Designing a minibinder against a fish galectin

The target is a galectin from Cyprinodon variegatus: GGTRRLNLVCLKHFLSNVPFPPRFYVNLRHLHGIALHYNPRLCENTVVRNSLLDGQWGTEERGGAMPFQKGQPFTLTIICKECSFRILVNEMFAHCFTHRFFPLHNINILEIDGDIQLTSVSF

The starting binder is: MELRLKLEFPPDPAVRQRAELRNELEEEEDENGERVEVEVWYLTTYEYDPGDGEEVENQEIIERVERRR

The predicted pose of the binder on its target:
């Protein structure tokens, strides 16, 4: 008998003829939930925005601009206004997300993850 | 409050980074030995090393604000 080579590969990343384009998210949250989940998905050419409150994802918001492109560093600005978050990319308006979580002062954690590198943060 | 992030897509898509910015309230002593509250903002970054599968954690203080009673 010959040697059998066993290829046990979970190939969900490799079932496409296209390299996986980047995705990442920025969360503004508190200990028990996510007030704003801001999730650019270059593979889907969309930015998904949502919340995670009381263990439940809310309604996804997907409309509006897709201002993210590979190849250049960029600035993401999130401004907490009285009634909404306003999001700017390279100083240009991109999205608005009406607040779902209160009180706003409990939002004290910023999380960033995915195919992205954070080079600076200020506030 | 205005949060500004400078970001870039990494040149190697296998390299991943995550980051957390979080405040803590801490008590410190002033020059007179009296307690003061200080709000300290910590940036924690985690870099995934695809060679050994380990995350490397680094943490730094980026802002300190003394609180007055």

All structures and outcomes here are computed predictions about the interface, not measurements.

The first mutant combines E8L, F9L and W41F. Binder Glu8 lies against target Pro73 and Thr119, Phe9 sits among target Phe24, Phe74 and Ile116, and Trp41 rests on target Phe123. Against the starting design, our baseline, the predicted effect on binding is unfavorable. The mutant cannot be placed reliably, so lost aromatic surface is only a guess at the cause.

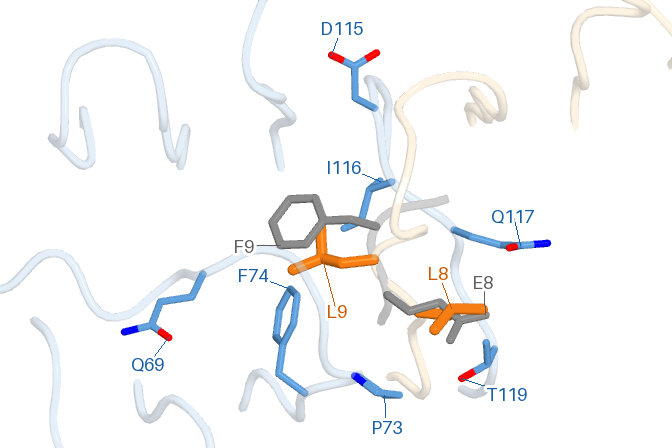
F9L and E8L overlaid on the earlier pose near target Pro73, Phe74 and Ile116, with old side chains gray, new ones orange and target residues blue. Here and below, any dashes link polar atoms that lie close in one sampled model; only those that persist from model to model count as bonds in the text.

L3D changes a binder leucine that touches target Leu110 and pairs its backbone with target Ile78. Adding it should make binding much weaker. No dependable arrangement emerges, probably because a carboxylate is costly to bury against a hydrophobic surface.

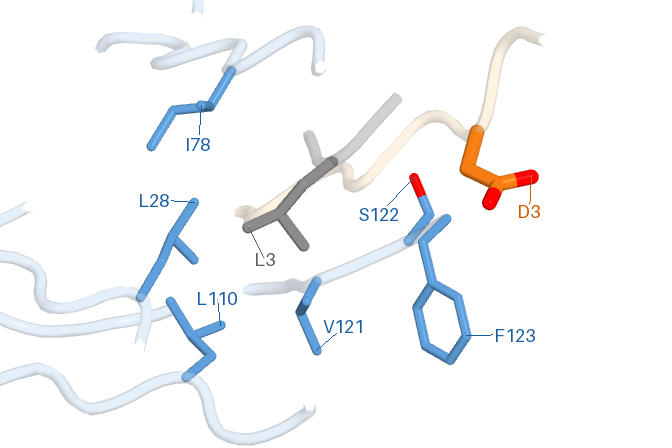
L3D overlaid on the earlier pose near target Ile78 and Leu110.

L3A, R16E and R18S alter that leucine and the binder arginines that meet target Asp113, Arg16 through a salt bridge. Together they greatly weaken predicted binding. The new contacts are uncertain; lost packing and an acid facing the target's aspartate could both contribute.

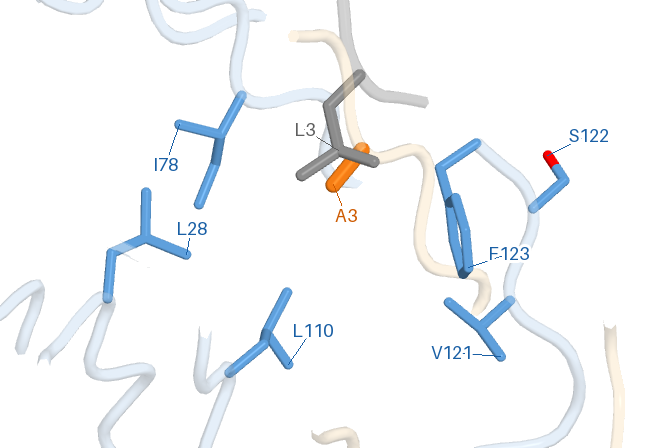
L3A near target Leu28, Ile78 and Leu110.

Next come L7F, R16Q and Q17L. Binder Leu7 nestles among target Phe74, Leu76, Ile116 and Leu118, Arg16 pairs with target Asp113, and Gln17 hydrogen-bonds to the target's Leu118 backbone. The computed call is unfavorable. Without a trustworthy complex, I can only suspect crowding by the ring or loss of the polar links.

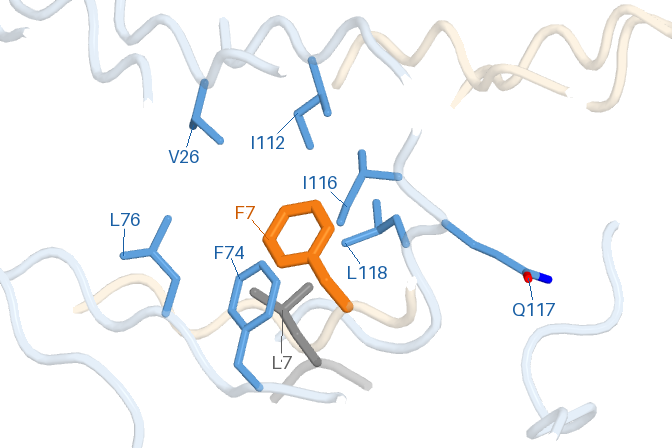
L7F among target Phe74, Leu76, Ile116 and Leu118.

M1I replaces the binder's first residue, which leans on target Phe123 and bonds to the target's Cys80 backbone. Binding should be weaker. The placement is unresolved, but a branched side chain may adapt less easily here than methionine.

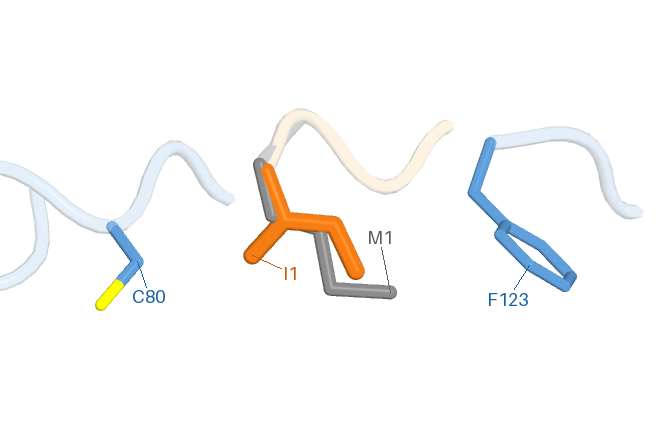
M1I beside target Cys80 and Phe123.

P10V removes a proline in the binder's first strand that contacts target Asp115 and Ile116. It weakens modelled binding. Valine has the amide hydrogen that proline lacks, and it pairs with the target's Gln117 backbone while touching Thr119. The binder also slides, its Leu3 trading target Ile78 for Cys80, and the shifted strand may fit poorly with this sequence.

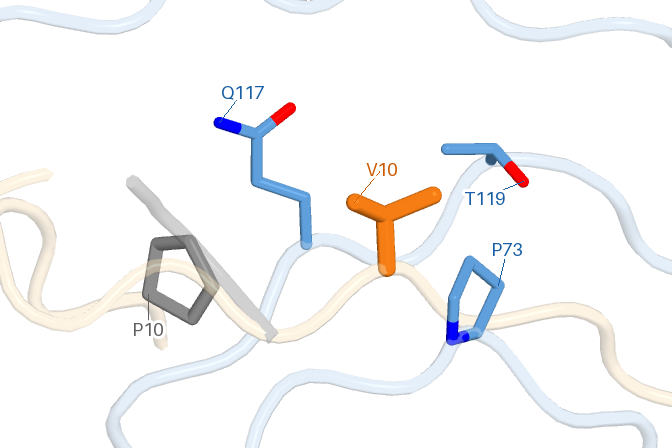
P10V near target Gln117 and Thr119, with the old binder overlaid on the new pose.

L7I, F9M and E20L change binder Leu7 and Phe9, both against target Phe74, and binder Glu20, which touches target Ile109 near the like-charged Glu111. The prediction for binding is unfavorable. Binder Ile7 loses target Leu76, Met9 gains a backbone bond to target Gly71 but loses Pro22, Gln69 and Lys70, and Leu20 rests on target Glu111. Poorer packing plausibly outweighs any relief of repulsion.

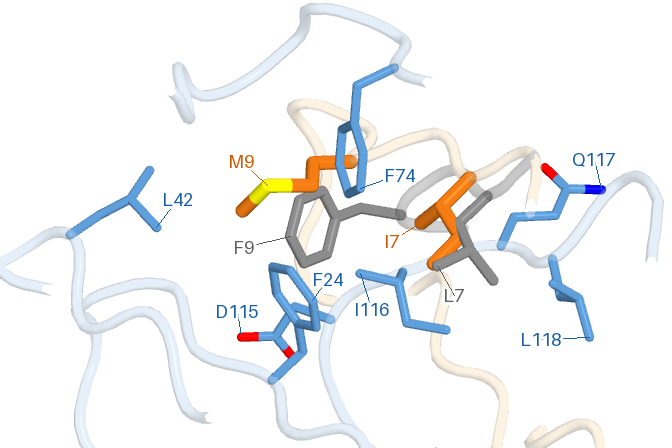
F9M and L7I near target Phe24, Phe74 and Ile116.

E8S, P13A and L21Y come together. Binder Glu8 meets target Pro73 and Thr119, Pro13 grazes target Asp115, and Leu21 lies against target Leu110 and Phe123. These edits should make binding far weaker. The model settles on no clear position; tyrosine may be too bulky or polar here, though its effect is not isolated.

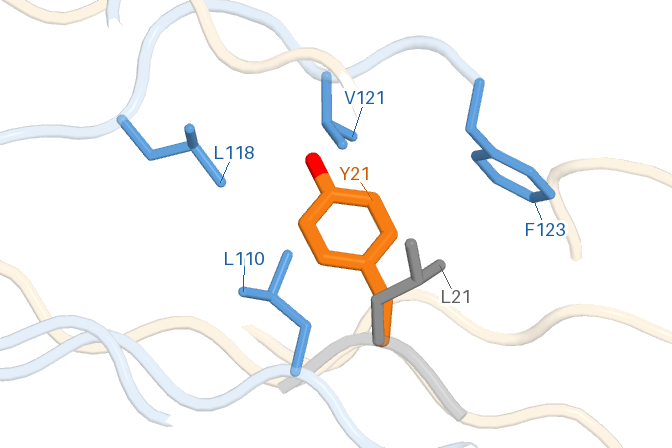
L21Y overlaid on the earlier pose near target Leu110 and Phe123.

M1F puts a ring where binder Met1 touches target Phe123. It lowers predicted affinity and leaves the geometry in doubt. As with isoleucine, the missing quality may be methionine's flexibility.

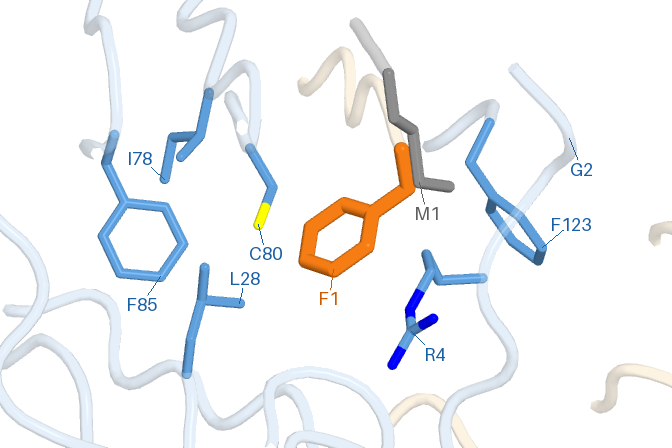
M1F near target Cys80, Phe85 and Phe123.

L3E, R16Q and L43R alter the binder's contacts with target Leu110, Asp113 and Val121, respectively. The computed verdict is strongly unfavorable. There is no reliable structure to inspect, but placing charges against hydrophobic residues is a likely cost.

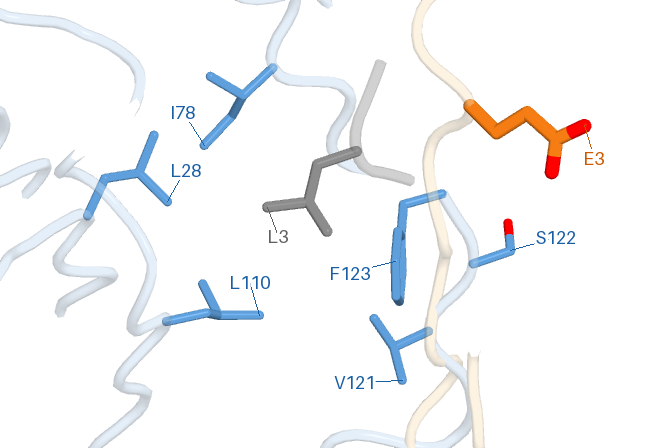
L3E overlaid on the earlier pose near target Leu110 and Val121.

L5Y enlarges a binder leucine surrounded by target Val26, Leu76, Ile112, Leu118 and Val121. Binding is expected to be much weaker. The tyrosine cannot be located with confidence; presumably this aliphatic pocket has little room for its ring and no partner for its hydroxyl.

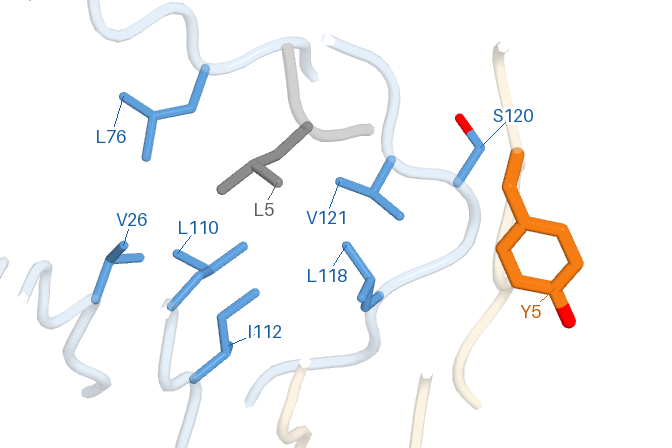
L5Y overlaid on the earlier pose among target Val26, Leu76 and Ile112.

L3I, L5G and E20D change that same pocket leucine, along with binder Leu3 on target Leu110 and binder Glu20 on target Ile109. They sharply weaken predicted binding. No convincing complex results. Glycine would empty the pocket and loosen the strand, although the other edits may share the blame.

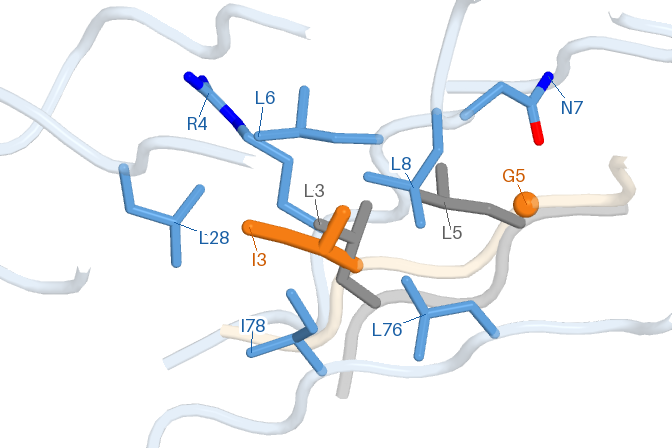
L3I and L5G with target Leu28, Leu76 and Ile78.

K6E reverses the charge of a binder residue that bonds through its backbone to target Thr119 and Ser120. The predicted effect is neutral, and the baseline keeps lysine. Glutamate preserves the contacts, which suggests that the main chain does the work here.

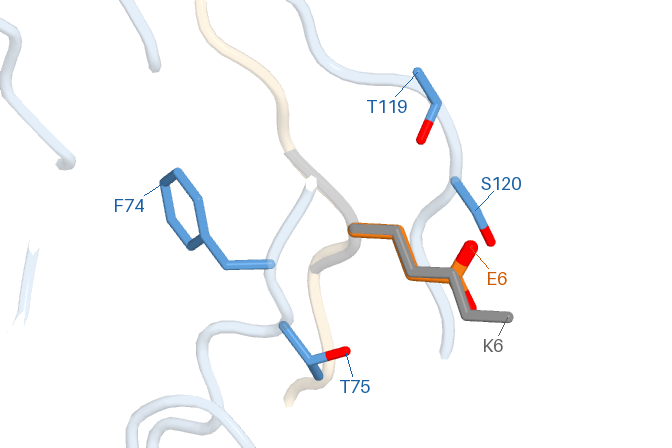
K6E beside target Thr119 and Ser120.

E2K, A19L and L21A follow. Binder Glu2 lies over target Thr77 and Ile79, Ala19 pairs with the target's Ile112 backbone, and Leu21 touches target Leu110 and Phe123. The combination should bind less tightly, so the starting design remains the baseline. Binder Lys2 keeps the same neighbours and Leu19 reaches target Ile112 and Leu118, but Ala21 loses target Phe123 and binder Asn23 loses its bond to target Asn108. The added packing apparently fails to cover the losses.

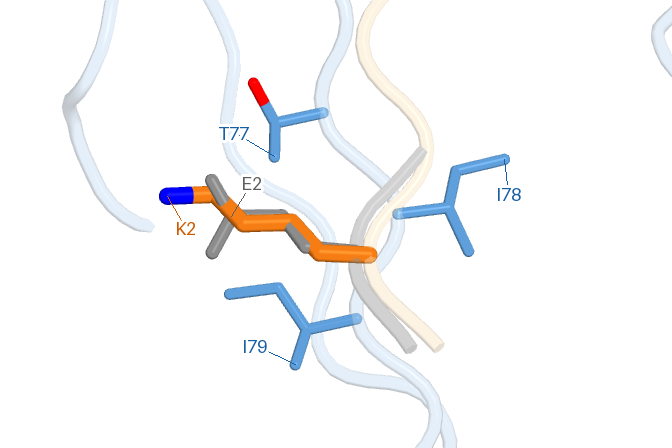
E2K beside target Thr77 and Ile79.

E2P, P10V and P11M change binder Glu2, on target Thr77 and Ile79, binder Pro10, on target Asp115 and Ile116, and binder Pro11, which has no consistent partner. They strengthen predicted binding, and this mutant becomes the baseline. Binder Pro2 now touches target Phe123, Val10 pairs with target Gln117, and Met11 settles among target Pro22, Gln69, Lys70, Gly71 and Phe74, roughly where binder Phe9 was.

The first strand has slipped by two residues, with binder Leu3 taking over the bond to target Cys80 and binder Met1 moving to target Ile107. Such a slip keeps the same face of a strand pointing inward. P10V alone also moved the binder yet fared worse, so its companions probably make the new register worthwhile, perhaps through methionine filling the vacated site. Their separate shares are unknown.

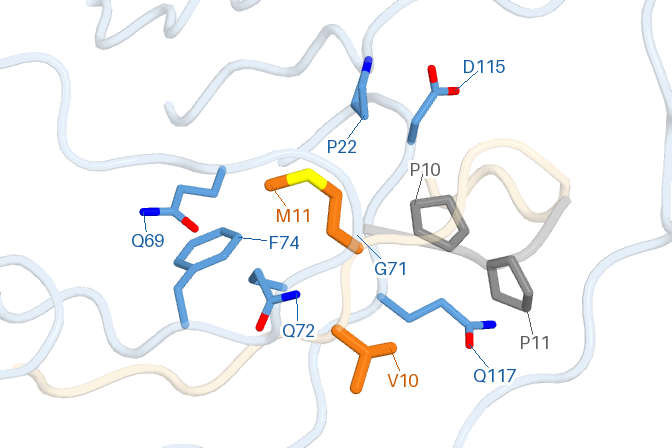
P11M and P10V near target Pro22, Phe74 and Gln117, with the old binder overlaid on the new pose.

On this baseline come A19G, E20W and D49S. Binder Ala19 touches target Ile112, Glu20 touches target Ile109, and Asp49 makes no lasting contact. The call on predicted binding is strongly unfavorable. Binder Gly19 keeps its backbone bond but loses the packing, Trp20 only brushes the surface, and Asn23 loses its backbone pairing with target Asn108. The second strand is probably less securely seated.

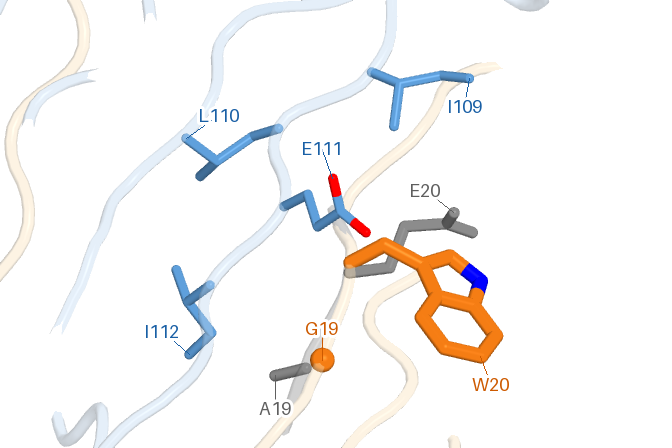
A19G and E20W along target Ile109 to Ile112.

E20R changes only that binder glutamate on target Ile109. It should make binding weaker. The arginine keeps this contact and even forms a salt bridge with target Glu111, while binder Val10 loses its packing against target Gln117 and Thr119. Those distant losses may matter, but the local contacts do not explain the result.

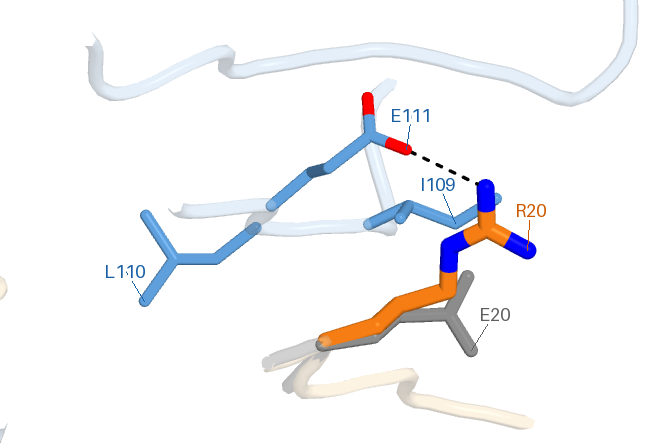
E20R beside target Ile109 and Glu111.

E63K, in the binder's fourth strand, replaces a glutamate resting on target Phe123. It strengthens modelled binding and joins the baseline. Lysine keeps the contact and adds a hydrogen bond to that residue's backbone. Since Phe123 ends the target chain as modelled, a positive side chain probably suits its terminal carboxylate better than an acid does.

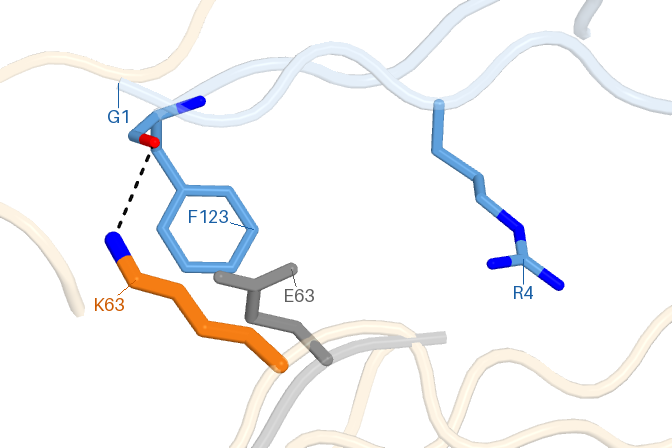
E63K near target Gly1, Arg4 and Phe123.

F9L, W41F and I62V each trim a hydrophobic side chain. Binder Phe9 now sits among target Phe74, Leu76, Ile112, Ile116 and Leu118, Trp41 touches target Phe123, and Ile62 spans target Val121 and Phe123. The predicted effect is unfavorable, and the baseline stands. Binder Leu9 no longer reaches target Ile112 or Ile116, and Val62 loses target Val121, while binder Phe41 keeps its contact. Underfilling is the likely reason.

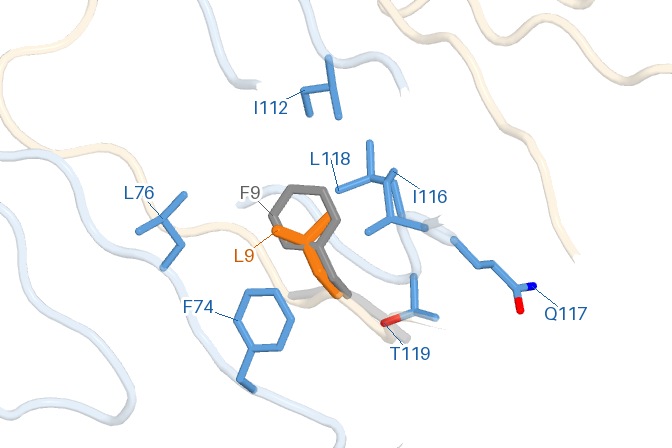
F9L among target Phe74, Leu76, Ile112 and Ile116.

The best design overall carries E2P, P10V, P11M and E63K. It has a confidently modelled interface and is predicted to bind far better than the start: MPLRLKLEFVMDPAVRQRAELRNELEEEEDENGERVEVEVWYLTTYEYDPGDGEEVENQEIIKRVERRR

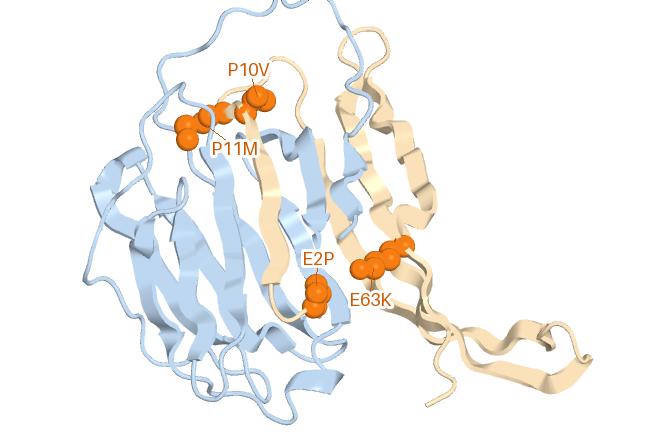
The final complex, with the target pale blue, the binder pale orange and the side chains changed by E2P, P10V, P11M and E63K as orange spheres.

The predictions favor a binder whose first strand pairs with target Phe74 to Cys80 on one side and Gln117 to Ser122 on the other, while its second strand follows target Asn108 to Ile112. In the preferred register, binder Leu5, Leu7, Phe9 and Met11 supply a hydrophobic face, and Val10 offers a backbone free to pair. Binder Ala19 and Leu21 provide compact packing on the second strand, Trp41 and Ile62 cover target Phe123, and the positive Arg16 and Lys63 meet target Asp113 and the chain's end.

The predictions disfavor charges or tyrosine on the hydrophobic face, and combinations that put glycine in the paired strands or shrink well-packed side chains. Much of that evidence comes from the original register, so it is best applied to whichever binder residue occupies a given target pocket. A new salt bridge or backbone bond is not enough by itself: the favored designs add polar contacts while keeping those pockets filled.